User: A tryptophan on one of the target's helices stands out at this binding site, near the edge of a strand. The target is an unannotated protein from an Actinomycetes bacterium, possibly just one domain of it.

Target: MDDSLVARVDLKADRKTRTLIVRSAHWEEQRPTDGVERLTAVVRDAAHWRGLENIVVEDWGDASRDLRRALG

Starting nanobody, numbered sequentially: QVQLVESGGGSVQAGGSLRLSCAASGSTISTYIVGWFRQAPGKEREGVAALNVRYGVAYYADSVKGRFTVSLDNAKNTVYLQMNSLKPEDTALYYCAAVKSFPWDIFDPGEYDYWGQGTQVTVSA

Backbone model:
């Protein structure tokens, strides 16, 4: 079974506000059942690696609401 | 340390397709973020696509969204760039690159540690 992609994202780090901005997030057509968990892990890892205190999810893409809910 | 070799470049007419391969050796590609970059003569190297291989999350530059797709064959330790609807402005030397730490800008070539030698893509009108 080929490894399937989960999502496409556009991330931007804002050093001034110490915020990781998820500018868009779109699900791939054949995402696995744990797609929200995988996407959330990527976003948290990106913020953690760069010492960003905040994560903001903008409203572009069909994965953005699920991601925002999972981040809490 | 990972070593990267690109292949699959060539000449095509506008509207055509090519698939580039980024074969990794020395390390499993799944622990890296892999970026695809291109450089046309007289221009700066620019990022076009990237894949966080562990999680299956992709990133695309605006200029290629909807036309280029990254994918993974983990058994072959290889990342692919499928390029569809090619335009003459896509003509460039294409590189894959890898890094373990998350970049400040995923499309900044300065953030990547390991590089292939490049494969030429030429798109004629």
């Amino acid at each position: 079974m080929d490894d399937s992609l989960v999502a496409r994202v556009d991330l931007k780090a804002d050093r001034k506000t110490r915020t990781l901005i998820v500018r868009s997030a779109h699900w791939e057509e054949q995402r696995p059942t744990d797609g929200v968990e995988r996407l959330t892990a990527v976003v948290r890892d990106a913020a953690h690696w760069r010492g960003l205190e905040n994560i903001v999810v903008e409203d572009w893409g069909d994965a953005s609401r699920d991601l925002r809910r999972a981040l809490g | 340390q990972v070593q990267l070799v690109e292949s699959g470049g060539g000449s095509v007419q506008a509207g055509g397709s090519l698939r580039l391969s980024c074969a990794a050796s020395g390390s499993t590609i799944s622990t890296y973020i892999v970026g695809w970059f291109r450089q046309a003569p007289g221009k700066e190297r620019e990022g076009v696509a990237a894949l966080n291989v562990r999680y299956g999350v992709a990133y695309y530059a605006d200029s290629v969204k909807g036309r280029f797709t990254v994918s993974l064959d983990n058994a072959k330790n290889t990342v692919y760039l499928q390029m569809n609807s090619l335009k003459p402005e896509d003509t460039a030397l294409y590189y894959c690159a890898a890094v373990k730490s998350f970049p400040w800008d995923i499309f900044d070539p300065g953030e990547y540690d390991y590089w292939g030698q490049g494969t030429q893509v030429t798109v004629s009108a």

What do we have to go on?

Reply: Every structure and outcome here is a computer prediction, with no laboratory measurement behind it. Each variant is built on the best design so far, the baseline, and compared with it.

User: In the binder's CDR2, Gly56 makes a backbone hydrogen bond with the target's Val6. Does tyrosine in place of Gly56 leave affinity intact?

Reply: No, predicted affinity drops sharply, and no reliable pose emerges. Glycine may allow a close approach or backbone bend that tyrosine cannot.

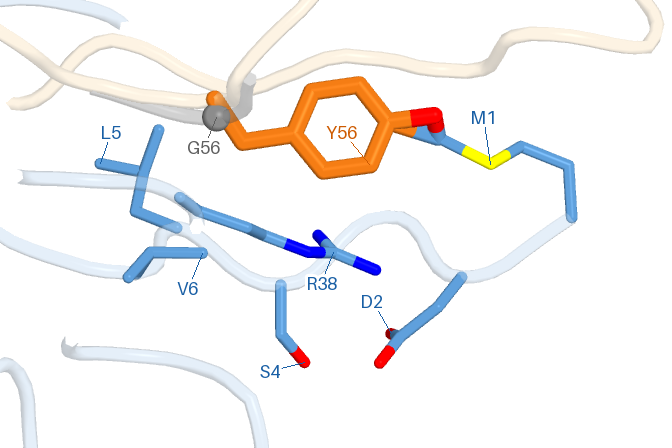
Tyrosine in place of Gly56 near the target's Leu5 and Val6, with the old side chain gray, the new one orange and target residues blue. In every panel, a dashed line is a polar contact in that particular model; a bond that most other predictions lack is treated as absent in the text.

User: Ile106 in CDR3 has no consistent target contact. Is the binder worse with arginine in place of Ile106?

Reply: Yes, it is predicted to bind worse. Its placement becomes uncertain, so no contacts explain why.

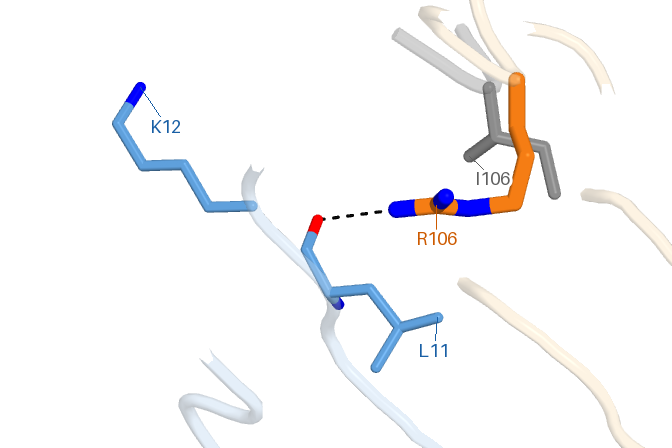
Arginine in place of Ile106, near the target's Leu11 and Lys12.

User: Tyr55 in CDR2 rests on the target's helical Ala41 and Val42 and hydrogen-bonds to Asp45. Does asparagine in place of Tyr55, with glutamine in place of Val6's partner Gly56, strengthen, weaken or preserve binding?

Reply: The pair weakens it greatly, by this estimate, leaving no dependable pose. Losing glycine again is a plausible cause, though neither replacement is isolated.

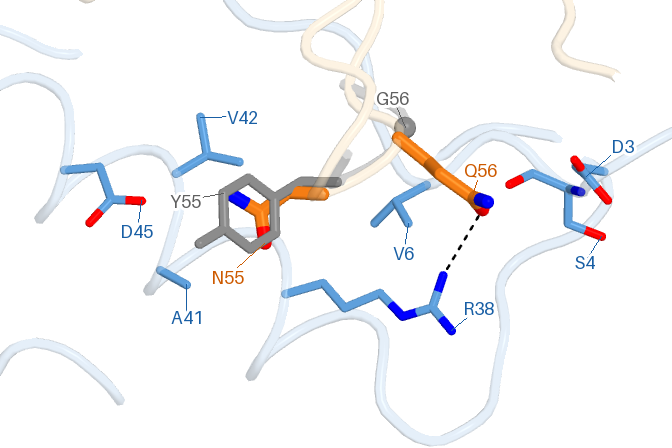
Asparagine in place of Tyr55 and glutamine in place of Gly56, near the target's Val6, Val42 and Asp45.

User: Does phenylalanine in place of Gly56, at that same backbone contact, enhance binding?

Reply: No, it greatly reduces predicted binding, and the pose is again unresolved. All three substitutes fare badly, suggesting little room for a side chain.

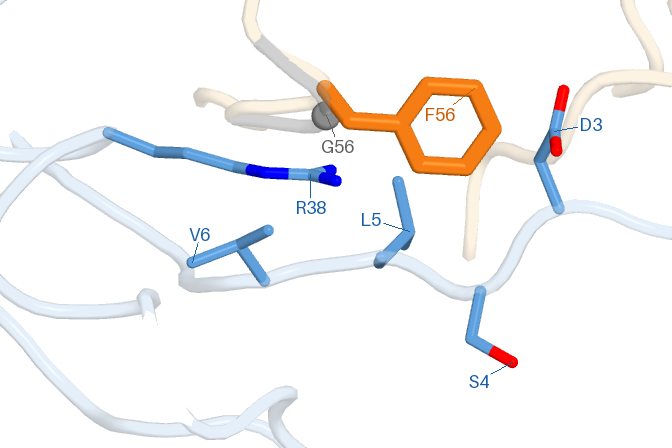
Phenylalanine in place of Gly56, near the target's Leu5 and Val6.

User: Does glutamine in place of Tyr55, the ring against the target's helix, leave affinity intact?

Reply: Yes, computed affinity is about the same, so the baseline stays. Glutamine lies against the target's Arg38 and Val42 without bonding to Asp45, so that bond appears dispensable.

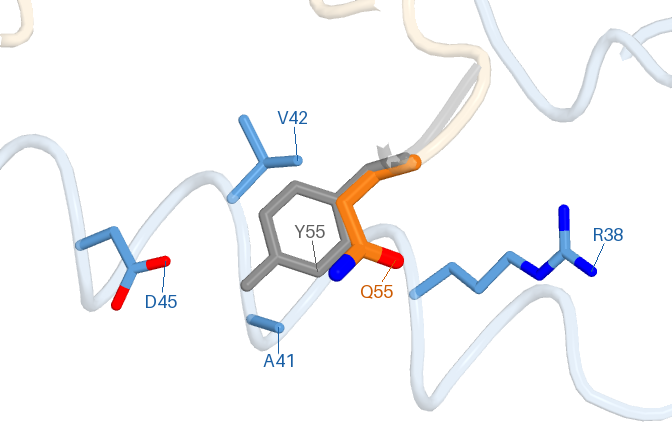
Glutamine in place of Tyr55, beside the target's Arg38, Val42 and Asp45.

User: Ser101 in CDR3 touches the target's tryptophan, Trp49. Is the binder worse with asparagine in place of Ser101?

Reply: No, it is expected to bind about the same, and serine stays. Asparagine also touches Trp49, while the binder's Tyr55 picks up the target's Arg38. Either small polar residue seems adequate.

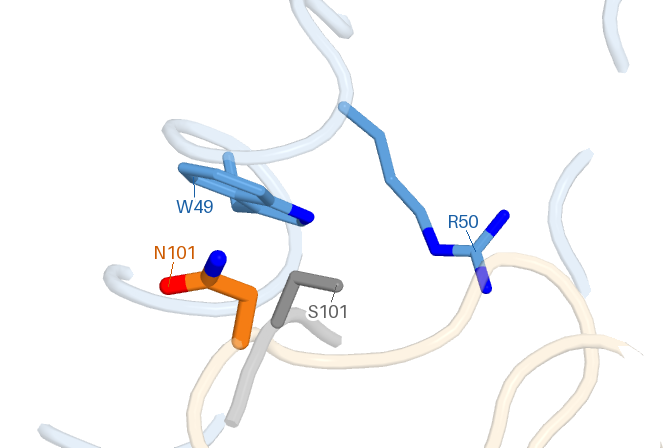
Asparagine in place of Ser101, beside the target's Trp49 and Arg50.

User: Ala58 in CDR2 pairs its backbone with the target's Ala7 and Val9. What is your estimate for leucine in place of Ala58, together with arginine in place of the unengaged Ile106?

Reply: Predicted binding strengthens greatly, and this becomes the baseline. Leu58 keeps the strand pairing and adds packing against the target's Leu5, Arg8 and Glu28. Arg106 leans on the target's Leu11 and hydrogen-bonds to its backbone. Since arginine alone did harm, leucine may secure a pose in which it becomes useful, but leucine is not tested alone.

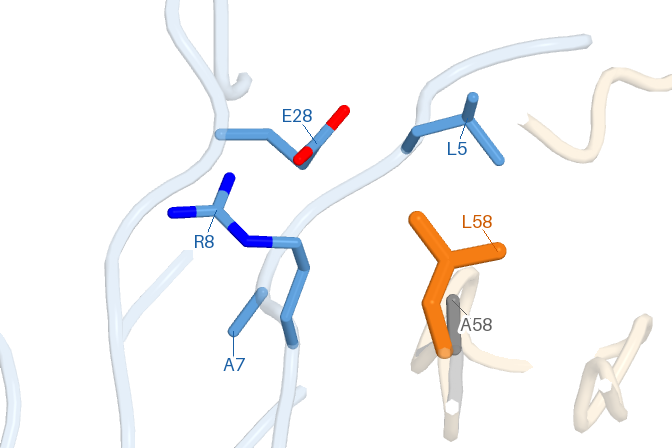
Leucine in place of Ala58, among the target's Leu5, Arg8 and Glu28.

User: Lys100 in CDR3 makes no lasting target contact. Does arginine in place of Lys100 enhance binding?

Reply: No, modelled binding is essentially unaltered, and lysine stays. Arginine keeps the charge and likewise finds no partner.

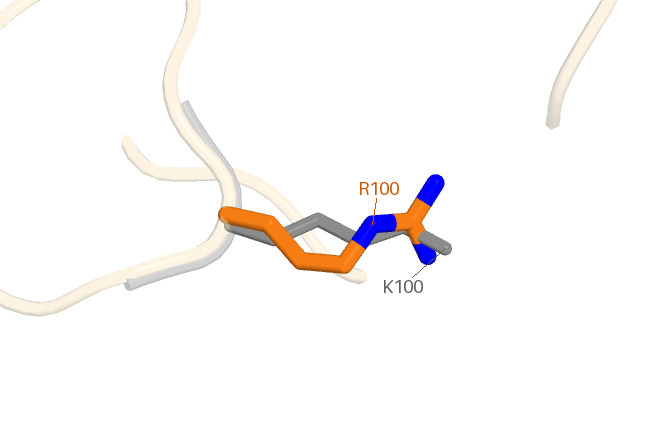
Arginine in place of Lys100, with no target residue close enough to draw.

User: Leu51 in CDR2 grazes the target's Leu5, which Leu58 also covers. Do methionine in place of Leu51 and lysine in place of Leu58 leave affinity intact?

Reply: No, predicted affinity falls steeply, with no trustworthy pose. Lysine could put an unwelcome charge near the target's Leu5 and Arg8, though methionine may contribute.

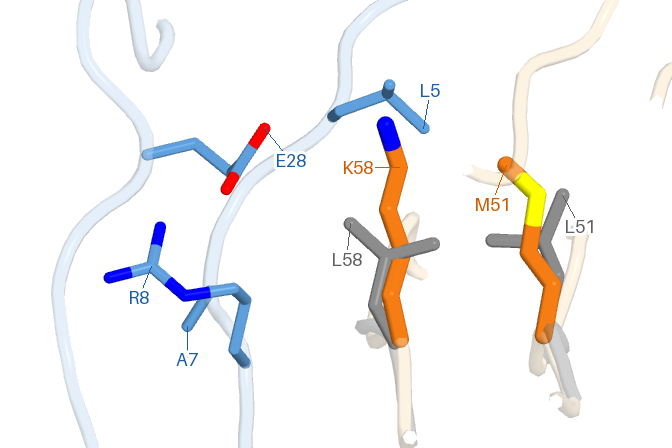
Methionine in place of Leu51 and lysine in place of Leu58, overlaid on the earlier pose near the target's Leu5, Arg8 and Glu28.

User: Tyr55 lies along the target's helix, and Arg106 holds its Leu11. Is the binder worse with glutamine in place of Tyr55 and leucine in place of Arg106?

Reply: Yes, it is predicted to bind far worse. Gln55 touches the target's Arg38 and Val42 and the binder's Val57 gains Leu39, but Leu106 makes no stable contact. Glutamine was tolerated on the earlier baseline, so suspicion falls on losing arginine's reach and hydrogen bond.

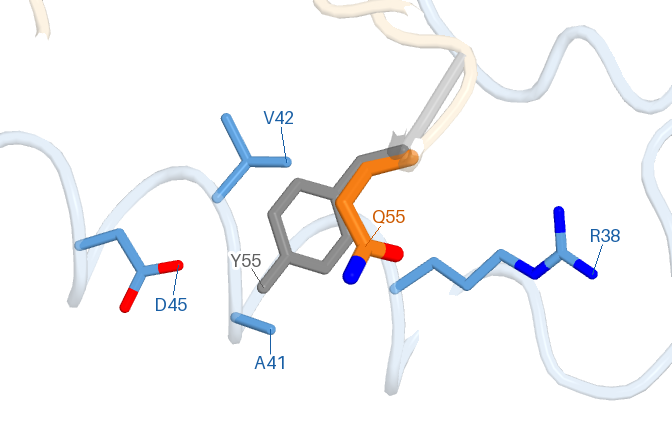
Glutamine in place of Tyr55, near the target's Arg38, Ala41, Val42 and Asp45.

User: Trp104 in CDR3 nestles among the target's Ala13, Arg15, Arg50 and Leu52. Does leucine in place of Trp104 strengthen, weaken or preserve binding?

Reply: It weakens it greatly, by this estimate, and the binder has no clear placement. Leucine is probably too small to span those residues.

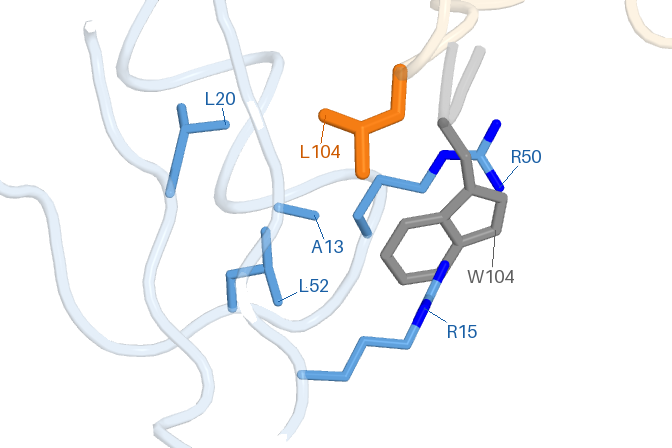
Leucine in place of Trp104, among the target's Ala13, Arg15, Arg50 and Leu52.

User: Ser30 in CDR1 brushes the target's Met1, while Leu58 sits on its strand. Does tyrosine in place of both Ser30 and Leu58 enhance binding?

Reply: No, it greatly reduces computed binding. Tyr30 packs against the target's Met1, and Tyr58 hydrogen-bonds to Glu28 but loses the backbone bond with Val9. Despite added contacts elsewhere, the larger ring may disturb the strand pairing, although the two effects cannot be separated.

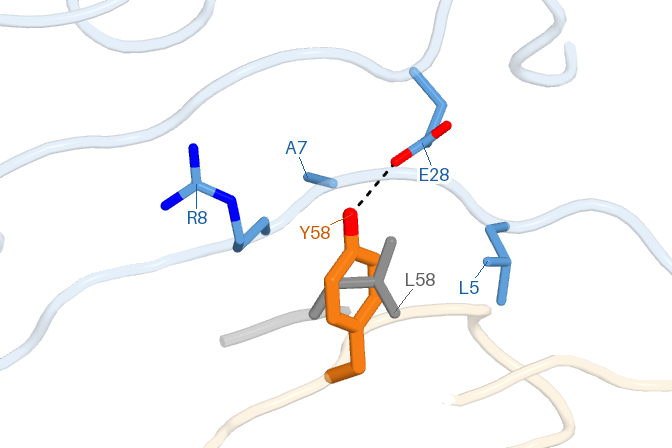
Tyrosine in place of Leu58, near the target's Leu5, Ala7, Arg8 and Glu28.

User: Does isoleucine in place of Trp104, in that hollow between the target's arginines, leave affinity intact?

Reply: No, predicted affinity drops sharply. Isoleucine reaches the target's Ala13 and Arg50 but misses Arg15 and Leu52. Being hydrophobic seems insufficient without tryptophan's broad ring.

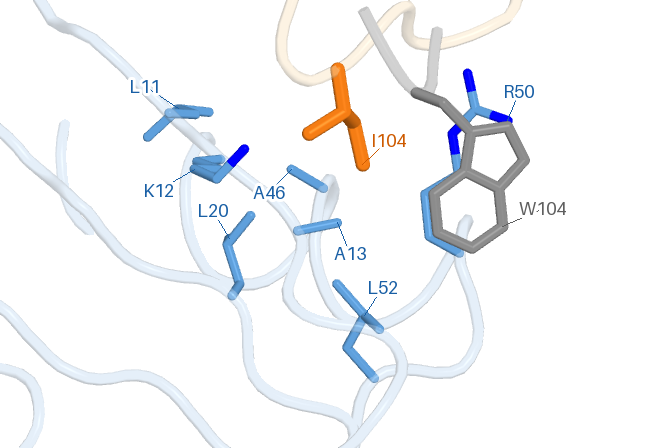
Isoleucine in place of Trp104, near the target's Ala13, Arg50 and Leu52.

User: Tyr59 in CDR2 lies on the target's Val9 and Leu11. Is the binder worse with phenylalanine in place of Tyr59?

Reply: No, it is predicted to bind far better and becomes the baseline. The ring keeps both contacts, while the binder's Val57 gains the target's Leu39 and Tyr55 loses its bond to Asp45. Removing the hydroxyl probably spares a polar group from burial in a greasy patch.

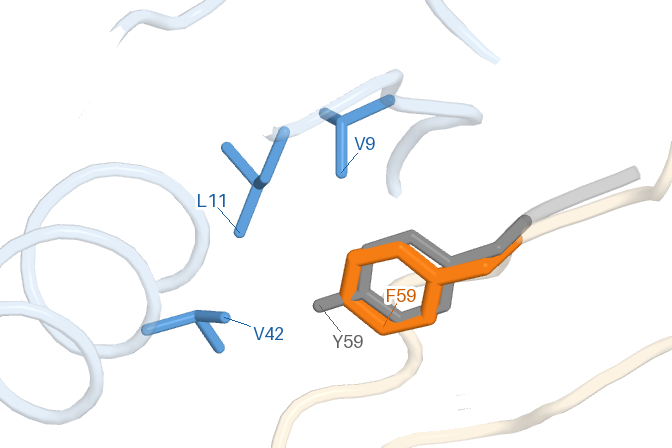
Phenylalanine in place of Tyr59, beside the target's Val9, Leu11 and Val42.

User: What is your estimate for asparagine in place of Phe59, on those same two residues?

Reply: Predicted binding weakens greatly, and no convincing pose remains. A short polar amide likely covers that nonpolar patch poorly.

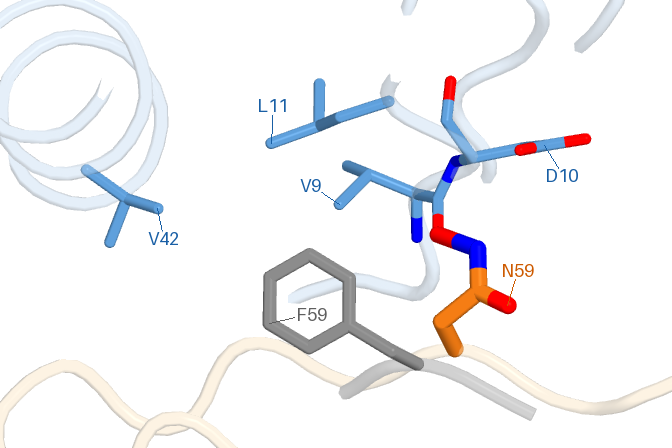
Asparagine in place of Phe59, near the target's Val9 and Leu11.

User: Tyr55 now touches the target's Arg38, Ala41 and Val42. Does leucine in place of Tyr55 enhance binding?

Reply: No, it greatly reduces modelled binding, although leucine touches the same three residues. Elsewhere, the binder's Arg54 and Lys65 form salt bridges with the target's Asp45 and Asp10, respectively. The binder's Asp62 also nears Asp10, and its Phe102 leaves Asp45. These mixed shifts do not clearly explain the loss.

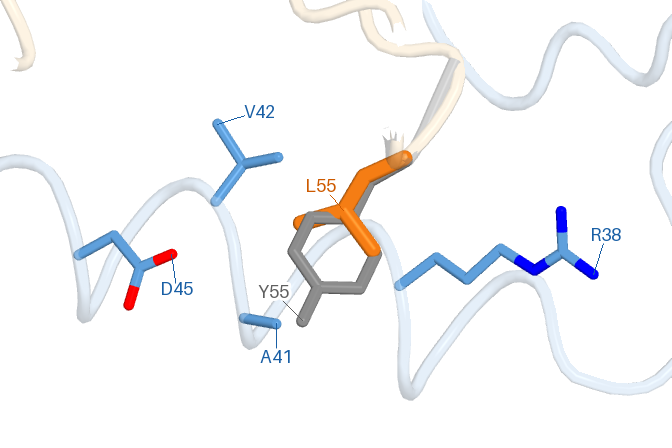
Leucine in place of Tyr55, beside the target's Arg38, Ala41 and Val42.

User: Ser30 skims the target's Met1, and Trp104 fills the hollow by its Arg50. Do methionine in place of Ser30 and aspartate in place of Trp104 leave affinity intact?

Reply: No, predicted affinity falls steeply. Met30 finds no regular partner, and Asp104 contacts only the target's Arg50, hydrogen-bonding through its own backbone. The binder's Asn74 also loses its bonds to the target's Asp2 and Asp3. Losing the large ring is the likeliest cause, given the other replacements at 104.

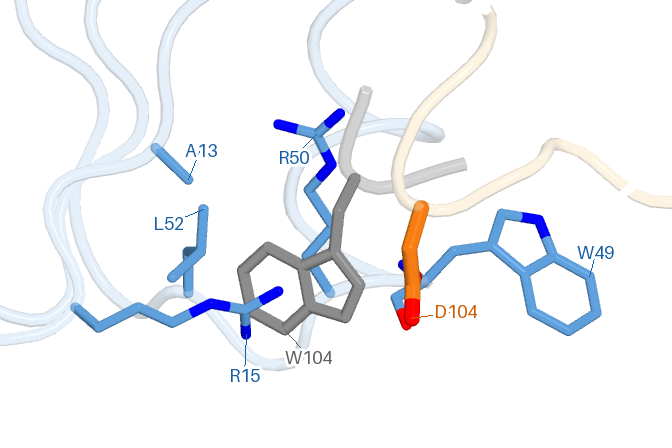
Aspartate in place of Trp104, near the target's Arg15, Arg50 and Leu52.

User: Which design is best overall, and what does this target want?

Reply: The best carries leucine in place of Ala58, phenylalanine in place of Tyr59 and arginine in place of Ile106. It has a confidently modelled interface and is predicted to bind far better than the start.

Final sequence: QVQLVESGGGSVQAGGSLRLSCAASGSTISTYIVGWFRQAPGKEREGVAALNVRYGVLFYADSVKGRFTVSLDNAKNTVYLQMNSLKPEDTALYYCAAVKSFPWDRFDPGEYDYWGQGTQVTVSA

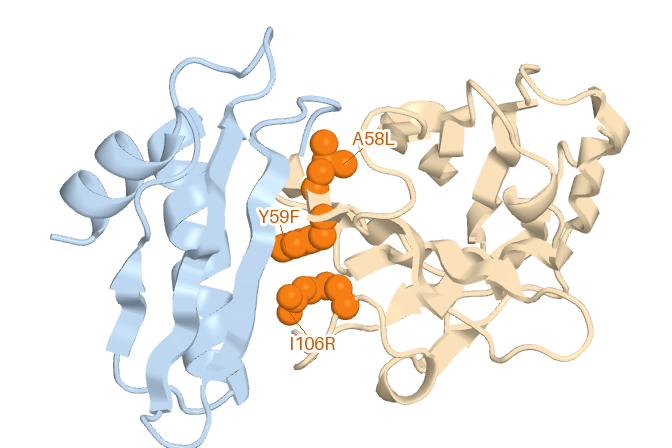
The final complex, with the target pale blue, the binder pale orange and side chains that differ from the start as orange spheres.

The predictions favor a CDR2 that pairs its backbone with the target's Val6, Ala7 and Val9, using glycine at 56, leucine at 58 and phenylalanine at 59 over the target's Val9 and Leu11. In CDR3, they favor tryptophan at 104 and, alongside Leu58, arginine at 106 reaching the target's Leu11 backbone. The binder's Val57 and Phe102 also pack between the target's strand and helix, though neither is varied.

Binder positions 100 and 101 tolerate conservative replacements, while tyrosine remains the safest choice at 55. The predictions disfavor larger residues at 56, leucine at 55, polar groups at 59 and smaller side chains at 104. Lysine and tyrosine at 58 also look unpromising, though each appears only alongside another replacement.